A Minibinder for an Acinetobacter Surface-Adhesin E Family Protein

The binder covers a patch of strands, bordered by loops and a short stretch of helix, on a surface-adhesin E family protein from Acinetobacter. It is a 63-residue minibinder that meets this surface mainly through its third helix. Every structure and binding effect described here is a computational prediction, not a measurement.

Target sequence: MSNVCLITFWYSLFIHVERRMNKLLFIALLLLGTNSLAATWEKVGENNASKYYFDSDSITPVNFKGKNIIKAWEKVVVKKPNGNTYKINDEVLSLTYFDCGSRLSGTKEIVTKRNGREIEDLSVSTNYPSLNDVVPESATEATFNSVCTTYQIKTGTRS

Starting binder: MKLIEYYKNLMYLDKDEAERAIDEIEEYYLEEYDFSDEEYEELLEEVRKLRHLVDFAVMKNER

Folding the sequences together gives this model.
């Protein structure tokens, strides 16, 4: 067997492995870009009690009693417990309905995580959550405004 | 539908309705002598779920 054949064989194999690694890295980068569905938590604000976030990639249309409104996931990270339900560092996720035009919001589902583990998953048993007036100067208002503005920017609909 | 099932269907109402439901369930339990252990545990679970809603609303509506 000639040494030229062995050298070209090993060179081809080496180049193929390097190109495969580069393609895998490129595919991984594309998947990271396309897999932003692993929640994109945008910070809305923070006070002494909690930190507040919403998932900008979760903002989607939903039908509410024949009206088209939006829903999104929001998150509260507890800093100072309030009441007996939540503890420091709990992550409290809410699937919230937002009526941007009427300034109403309501919770469809609450998921509580503690020490990296889901400890509670509560969903509304009715077809639709109750919607209530957004409380002025609250974390709810800050989240509502951020979600509704983000939706308007992404879709060109009114704020 | 049974009274217990009625309160189960009230879950995830607004904070004020949830607080009233908690108060009614607790008063109902105190007034009903014949609860089975299973019925008592169901009522406690409903109160716990309603309390999650109330406490979440308090966190979100602080200024």

Each candidate is made from the best design so far and compared with it. Replacements are always in the binder.

Q: What do aspartate 55 to glutamine and asparagine 61 to serine do to affinity for the target?

A: They reduce predicted affinity. In the third helix, Gln55 still rests on target Thr85 and Tyr86 but lacks the aspartate's hydrogen bonds to Thr85. Ser61 gives up both packing on target Val135 and a hydrogen bond to Thr140. Either replacement could be responsible.

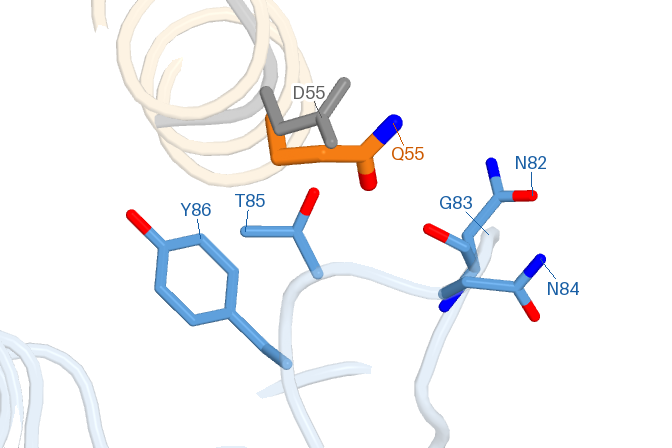
Aspartate 55 to glutamine near target Thr85 and Tyr86, with the old side chain gray, the new one orange and target residues blue. These views use one predicted model apiece and draw its polar contacts as dashes; the discussion ignores those that don't recur across predictions.

Q: Is this binder improved by methionine 11 to leucine with histidine 52 to tyrosine?

A: It appears not; predicted binding hardly changes. Met11, in the first helix, only grazes target Val124, and leucine finds no lasting partner. Tyr52, in the third helix, keeps the histidine's contacts and adds packing on target Tyr86.

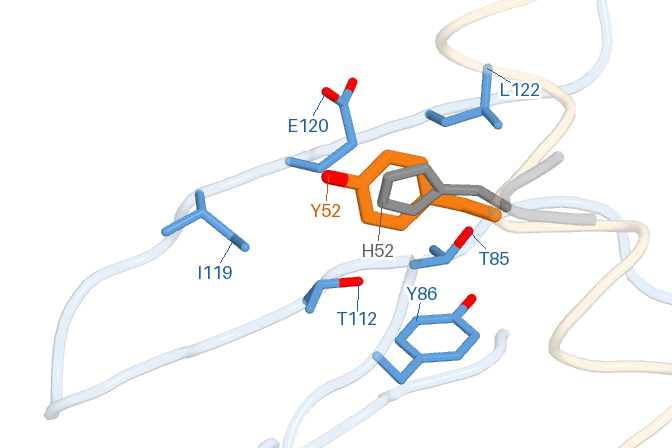
Histidine 52 to tyrosine among target Thr85, Tyr86, Glu120 and Leu122.

Q: True or false: with tyrosine 12 to histidine and aspartate 14 to valine, the binder holds the target less tightly.

A: True, it is predicted to bind less tightly. The original loop residues only brush target Ser130 and Asn132. The candidate's placement is uncertain, so contacts cannot explain the loss.

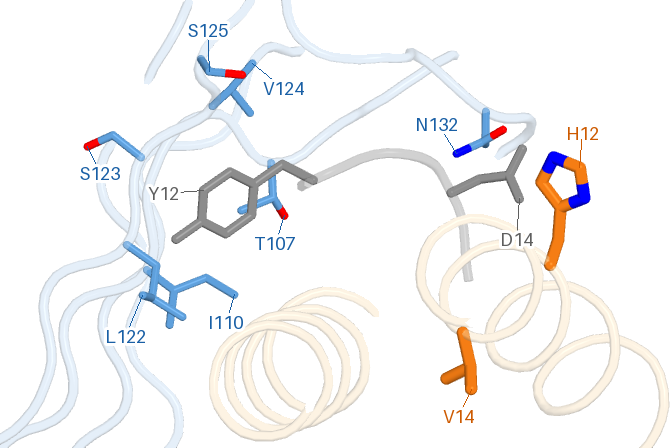
Tyrosine 12 to histidine and aspartate 14 to valine, laid onto the earlier pose, with target Val124, Ser125 and Asn132.

Q: Is complex formation favoured or disfavoured by histidine 52 to tyrosine alone?

A: Neither, in the prediction. The binder's new ring again lies on target Thr85, Glu120 and Leu122, reaches Tyr86, and preserves the backbone hydrogen bond there. This site seems to accept either ring.

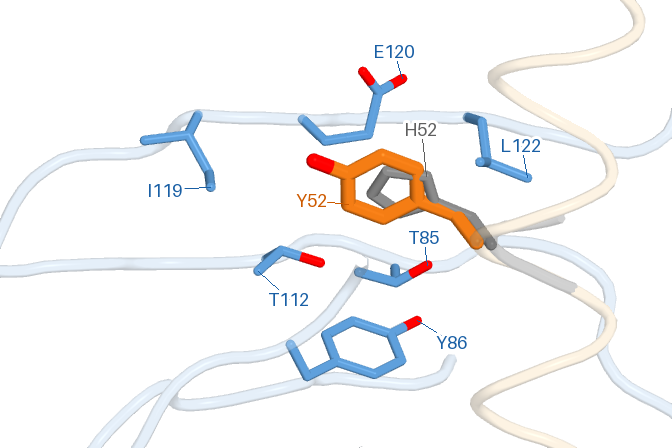
Histidine 52 to tyrosine alone, beside target Thr85, Tyr86, Glu120 and Leu122.

Q: Will methionine 59 to phenylalanine let the binder engage the target more strongly?

A: No, much less strongly, by prediction. Met59, late in the third helix, nestles against target Val76, Val78 and Tyr86, with a backbone hydrogen bond to target Tyr52. A rigid ring may not fit where a flexible chain does, though the candidate has no reliable pose to show it.

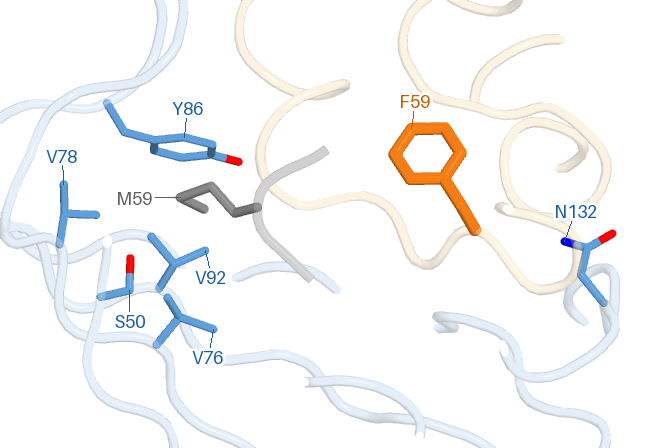
Methionine 59 to phenylalanine, laid onto the earlier pose, near target Val76, Val78 and Tyr86.

Q: What do aspartate 55 to threonine and phenylalanine 56 to leucine do to affinity?

A: They raise predicted affinity greatly, and both are carried forward in the new best design so far. Thr55 drops the hydrogen bonds to target Thr85 but packs on Asn82, Thr85 and Tyr86. Leu56 keeps the hydrophobic target residues Val76, Val92 and Ile110 while letting go of Tyr86 and Ser94. A smaller side chain at 56 may seat the helix better, but neither replacement can be credited alone.

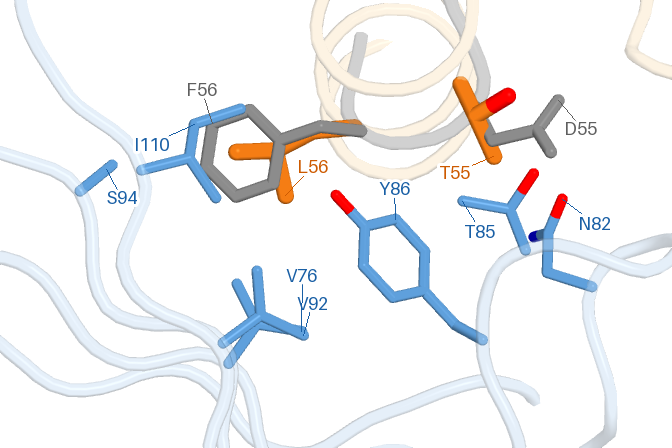
Phenylalanine 56 to leucine and aspartate 55 to threonine, with target Val76, Asn82, Thr85, Tyr86, Val92 and Ile110.

Q: Is the binder improved by lysine 8 to asparagine with glutamate 46 to lysine?

A: It appears not; predicted binding worsens. Lys8, in the first helix, scarcely meets the target, whereas Asn8 hydrogen-bonds to target Thr107 and Asn132. Position 46, in the third helix, has no stable contact either way. The binder shifts, however, and its Leu53 leaves target Thr107 and Ile110, which may outweigh the gains.

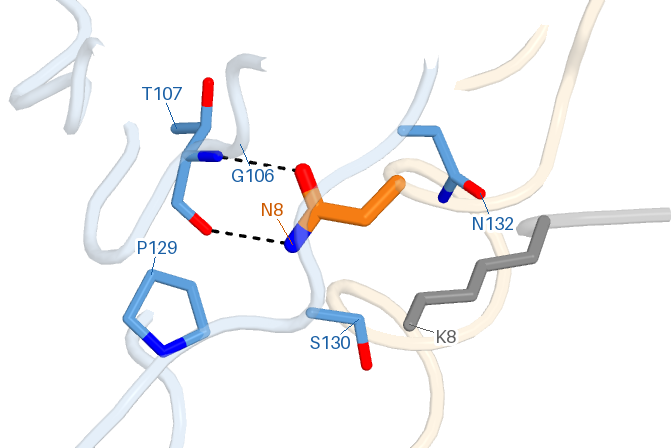
Lysine 8 to asparagine near target Gly106, Thr107 and Asn132, with the old binder laid onto the new pose.

Q: True or false: tyrosine 12 to arginine with glutamate 46 to phenylalanine loosens binding.

A: True, the predicted loss is large. Binder Tyr12 now lies against target Val135, and arginine trades that for a backbone hydrogen bond to Ser130. Phe46 finds no steady partner. Losing the ring's packing may matter, but the two effects are not separated.

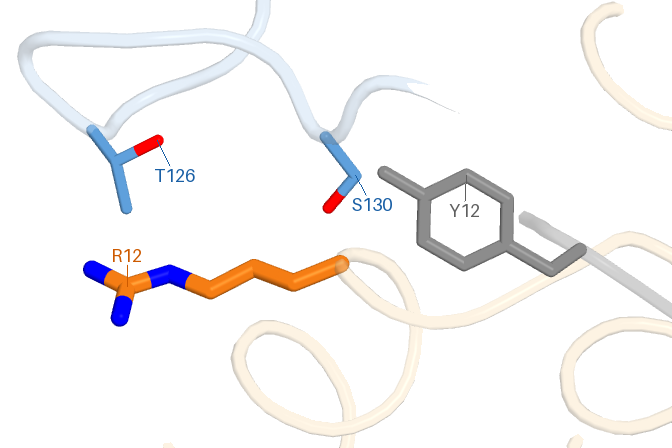
Tyrosine 12 to arginine near target Thr126 and Ser130, with the old binder laid onto the new pose.

Q: Is complex formation favoured or disfavoured by leucine 53 to aspartate with threonine 55 to histidine?

A: Strongly disfavoured, in the prediction. Leu53, in the third helix, covers target Thr107, Ile110 and Val124, while aspartate makes only glancing contact. His55 gains hydrogen bonds to target Asn82 and Thr85. A charge facing a largely nonpolar patch is a plausible cause, though histidine may contribute.

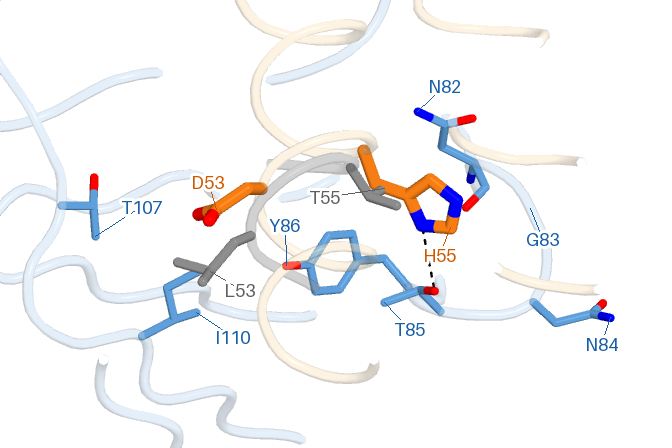
Threonine 55 to histidine and leucine 53 to aspartate, with target Asn82, Thr85, Thr107 and Ile110.

Q: Will threonine 55 to serine and arginine 63 to tyrosine let the binder engage more strongly?

A: No, about as strongly, by prediction. Ser55 keeps target Thr85 and Tyr86 but loses Asn82. At the binder's tail, Tyr63 leans on target Ser138 in place of the arginine's packing and hydrogen bond with Glu137. Both positions seem to allow some latitude.

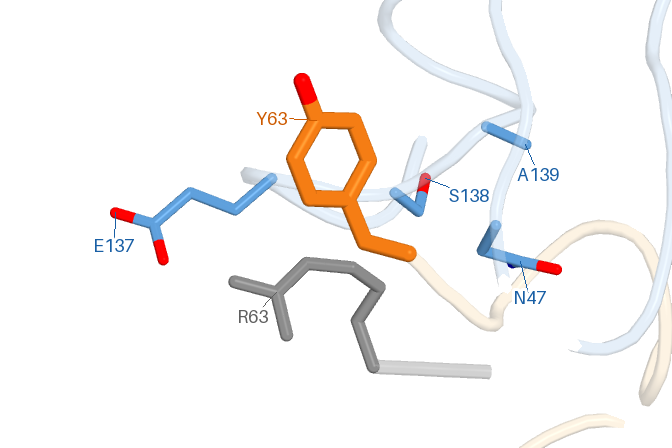
Arginine 63 to tyrosine near target Glu137 and Ser138, with the old binder laid onto the new pose.

Q: What do glutamate 46 to arginine and leucine 53 to tyrosine do to affinity?

A: They sharply reduce predicted affinity. Arg46 has no lasting contact, and Tyr53 keeps the leucine's partners while adding hydrogen bonds to the backbone of target Lys108 and Val124. The contacts do not explain the loss; burying a hydroxyl or reversing the charge at 46 might.

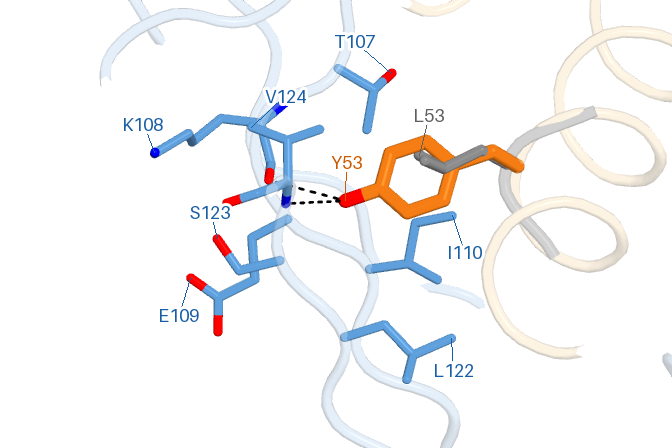
Leucine 53 to tyrosine among target Thr107, Lys108, Ile110 and Val124.

Q: Is the binder improved by lysine 49 to tyrosine with leucine 53 to arginine?

A: It appears not; predicted binding worsens greatly. Tyr49, a helical turn before 53, swaps a hydrogen bond to target Ser123 for one to Thr107 and spreads over Ile110 and Leu122 through Val124. Arg53 loses target Val124. Charge at 53 is again a suspect, though not isolated.

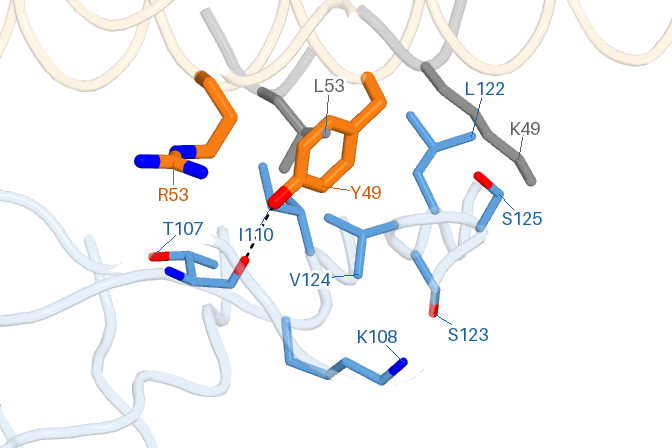
Lysine 49 to tyrosine and leucine 53 to arginine, with target Thr107, Ile110, Ser123 and Val124.

Q: True or false: threonine 55 to valine with leucine 56 to tryptophan weakens binding.

A: True, binding is predicted to be far weaker. Val55 keeps the threonine's partners, and Trp56 reaches further, to target Glu74, Ser94 and Thr107. Yet the binder moves, its Leu53 losing target Thr107 and Val124, which suggests that the bulky ring displaces the helix.

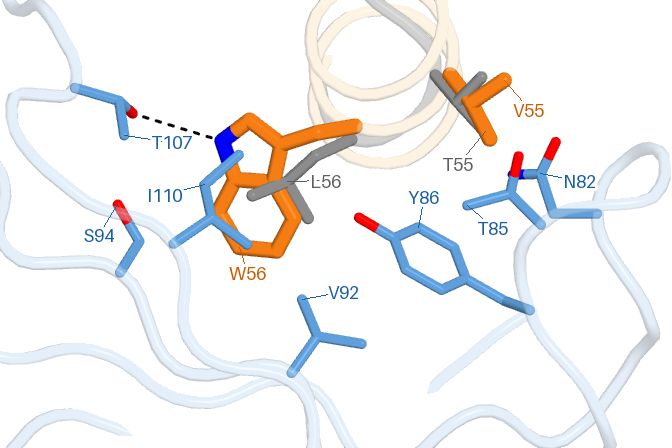
Leucine 56 to tryptophan and threonine 55 to valine, with target Thr85, Tyr86, Val92, Ser94 and Thr107.

Q: Is complex formation favoured or disfavoured by tyrosine 12 to phenylalanine?

A: Heavily disfavoured, in the prediction. Only a hydroxyl is removed, yet this loop residue no longer packs on target Val135 or holds any steady contact. The hydroxyl probably helps anchor the ring.

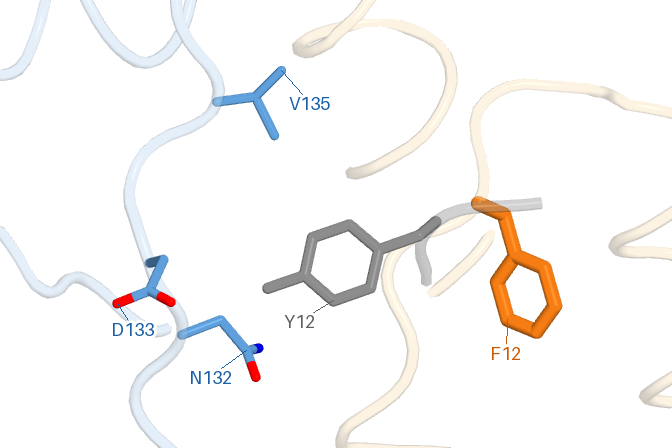
Tyrosine 12 to phenylalanine beside target Asn132, Asp133 and Val135.

Q: Will leucine 53 to phenylalanine let the binder engage more strongly?

A: Yes, more strongly, by prediction, and it joins Thr55 and Leu56 in the best design so far. Phe53 keeps target Thr107, Ile110 and Val124 and extends to Lys108, Glu109, Leu122 and Ser123. The flat ring seems to fill this site better than leucine without burying a polar group.

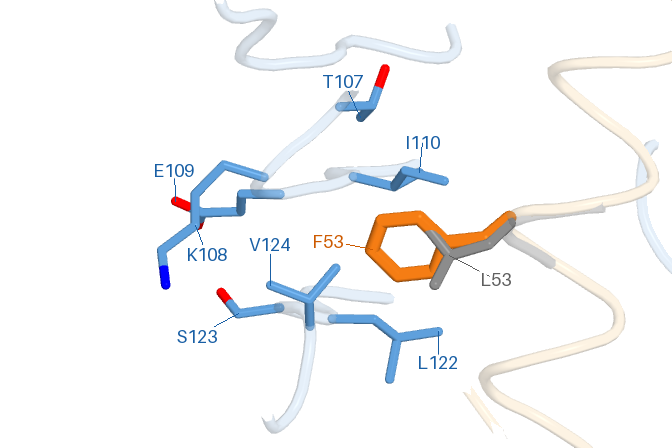
Leucine 53 to phenylalanine against target Thr107 through Ile110 and Leu122 through Val124.

Q: What does asparagine 61 to leucine do to affinity?

A: It greatly reduces predicted affinity. At the end of the third helix, leucine still touches target Val135 but cannot hydrogen-bond to Thr140. The earlier serine also lacked that bond, so the amide's link probably matters.

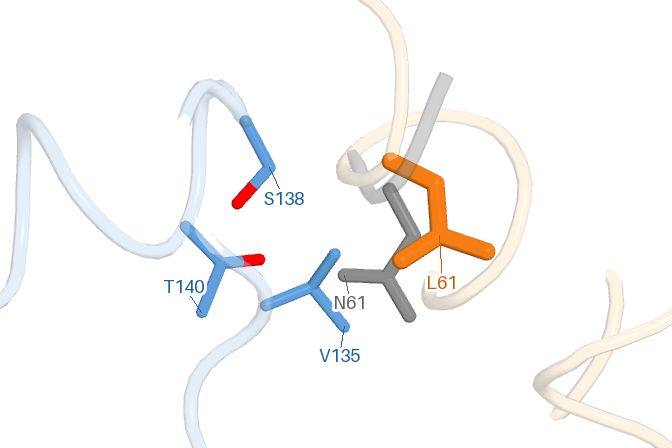
Asparagine 61 to leucine near target Val135, Ser138 and Thr140.

Q: Is the binder improved by phenylalanine 53 to tryptophan?

A: It appears not; predicted binding is much worse. The larger ring loses target Glu109 and Leu122, and binder Tyr12 loses a hydrogen bond to the backbone of target Asp133. Tryptophan may exceed the room available.

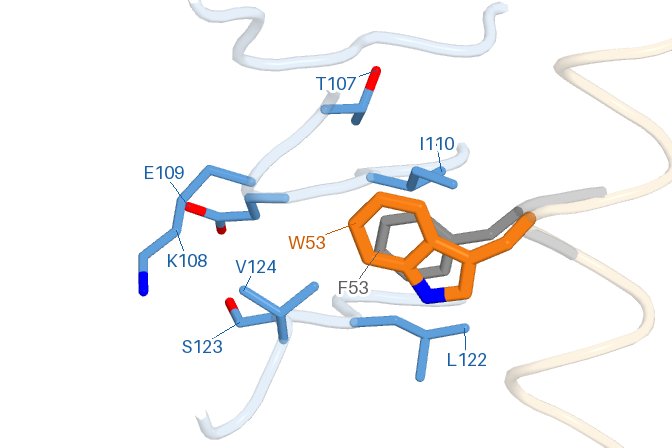
Phenylalanine 53 to tryptophan among target Thr107, Glu109, Ile110, Leu122 and Val124.

Q: True or false: histidine 52 to arginine makes the binder hold less tightly.

A: True, predicted binding is weaker. Arg52 keeps the histidine's contacts and adds a salt bridge to target Glu120, but binder Ile4 and Leu56 lose target Val124 and Tyr86, respectively. An exposed salt bridge may not repay that lost packing.

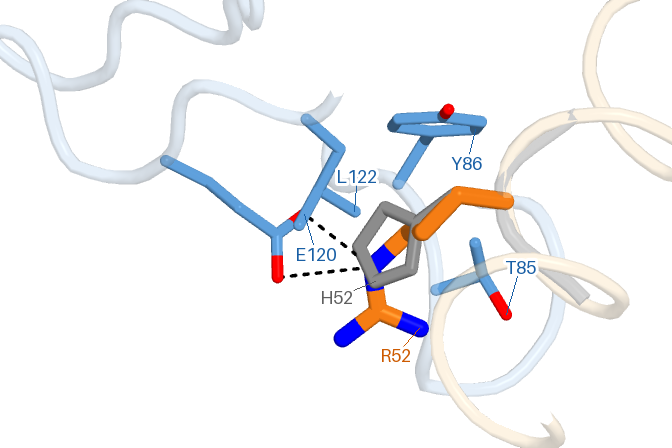
Histidine 52 to arginine beside target Thr85, Tyr86, Glu120 and Leu122.

The best design overall carries leucine 53 to phenylalanine, aspartate 55 to threonine and phenylalanine 56 to leucine. It is predicted to bind far better than the starting design, with a confidently modelled interface.

Final binder: MKLIEYYKNLMYLDKDEAERAIDEIEEYYLEEYDFSDEEYEELLEEVRKLRHFVTLAVMKNER

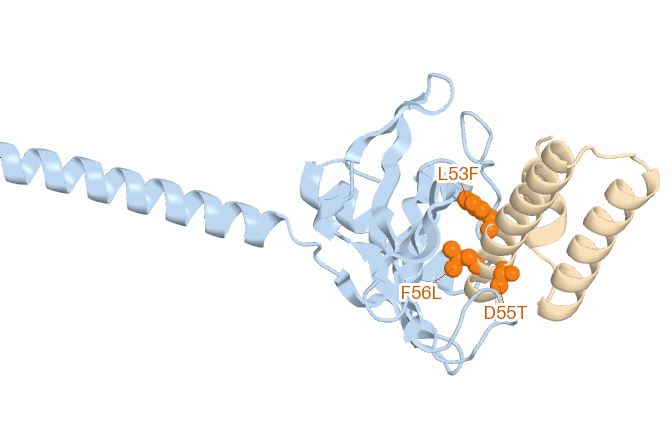
The whole final complex, with the target pale blue, the binder pale orange and the side chains that differ from the start as orange spheres.

For this target, the predictions favour a helix with closely fitted nonpolar side chains: phenylalanine at binder position 53 between target Ile110 and Val124, leucine at 56 on target Val76 and Val92, and flexible methionine at 59 by target Tyr86. Beside target Thr85, they favour a small residue at 55, threonine or perhaps serine, and either histidine or tyrosine at 52.

At the edge, they favour keeping binder Tyr12 and Asn61, which flank target Val135 and hydrogen-bond to Asp133 and Thr140, respectively. Binder Arg48 and Lys60 form salt bridges with target Glu120 and Glu74, though neither is tested by replacement. The predictions argue against tryptophan at 53, phenylalanine at 59 and removing the polar groups at 12 and 61. Less certainly, since these come in paired replacements, they argue against charge or tyrosine at 53 and tryptophan at 56. Added contacts seem to help only when the rest of the binder stays well seated.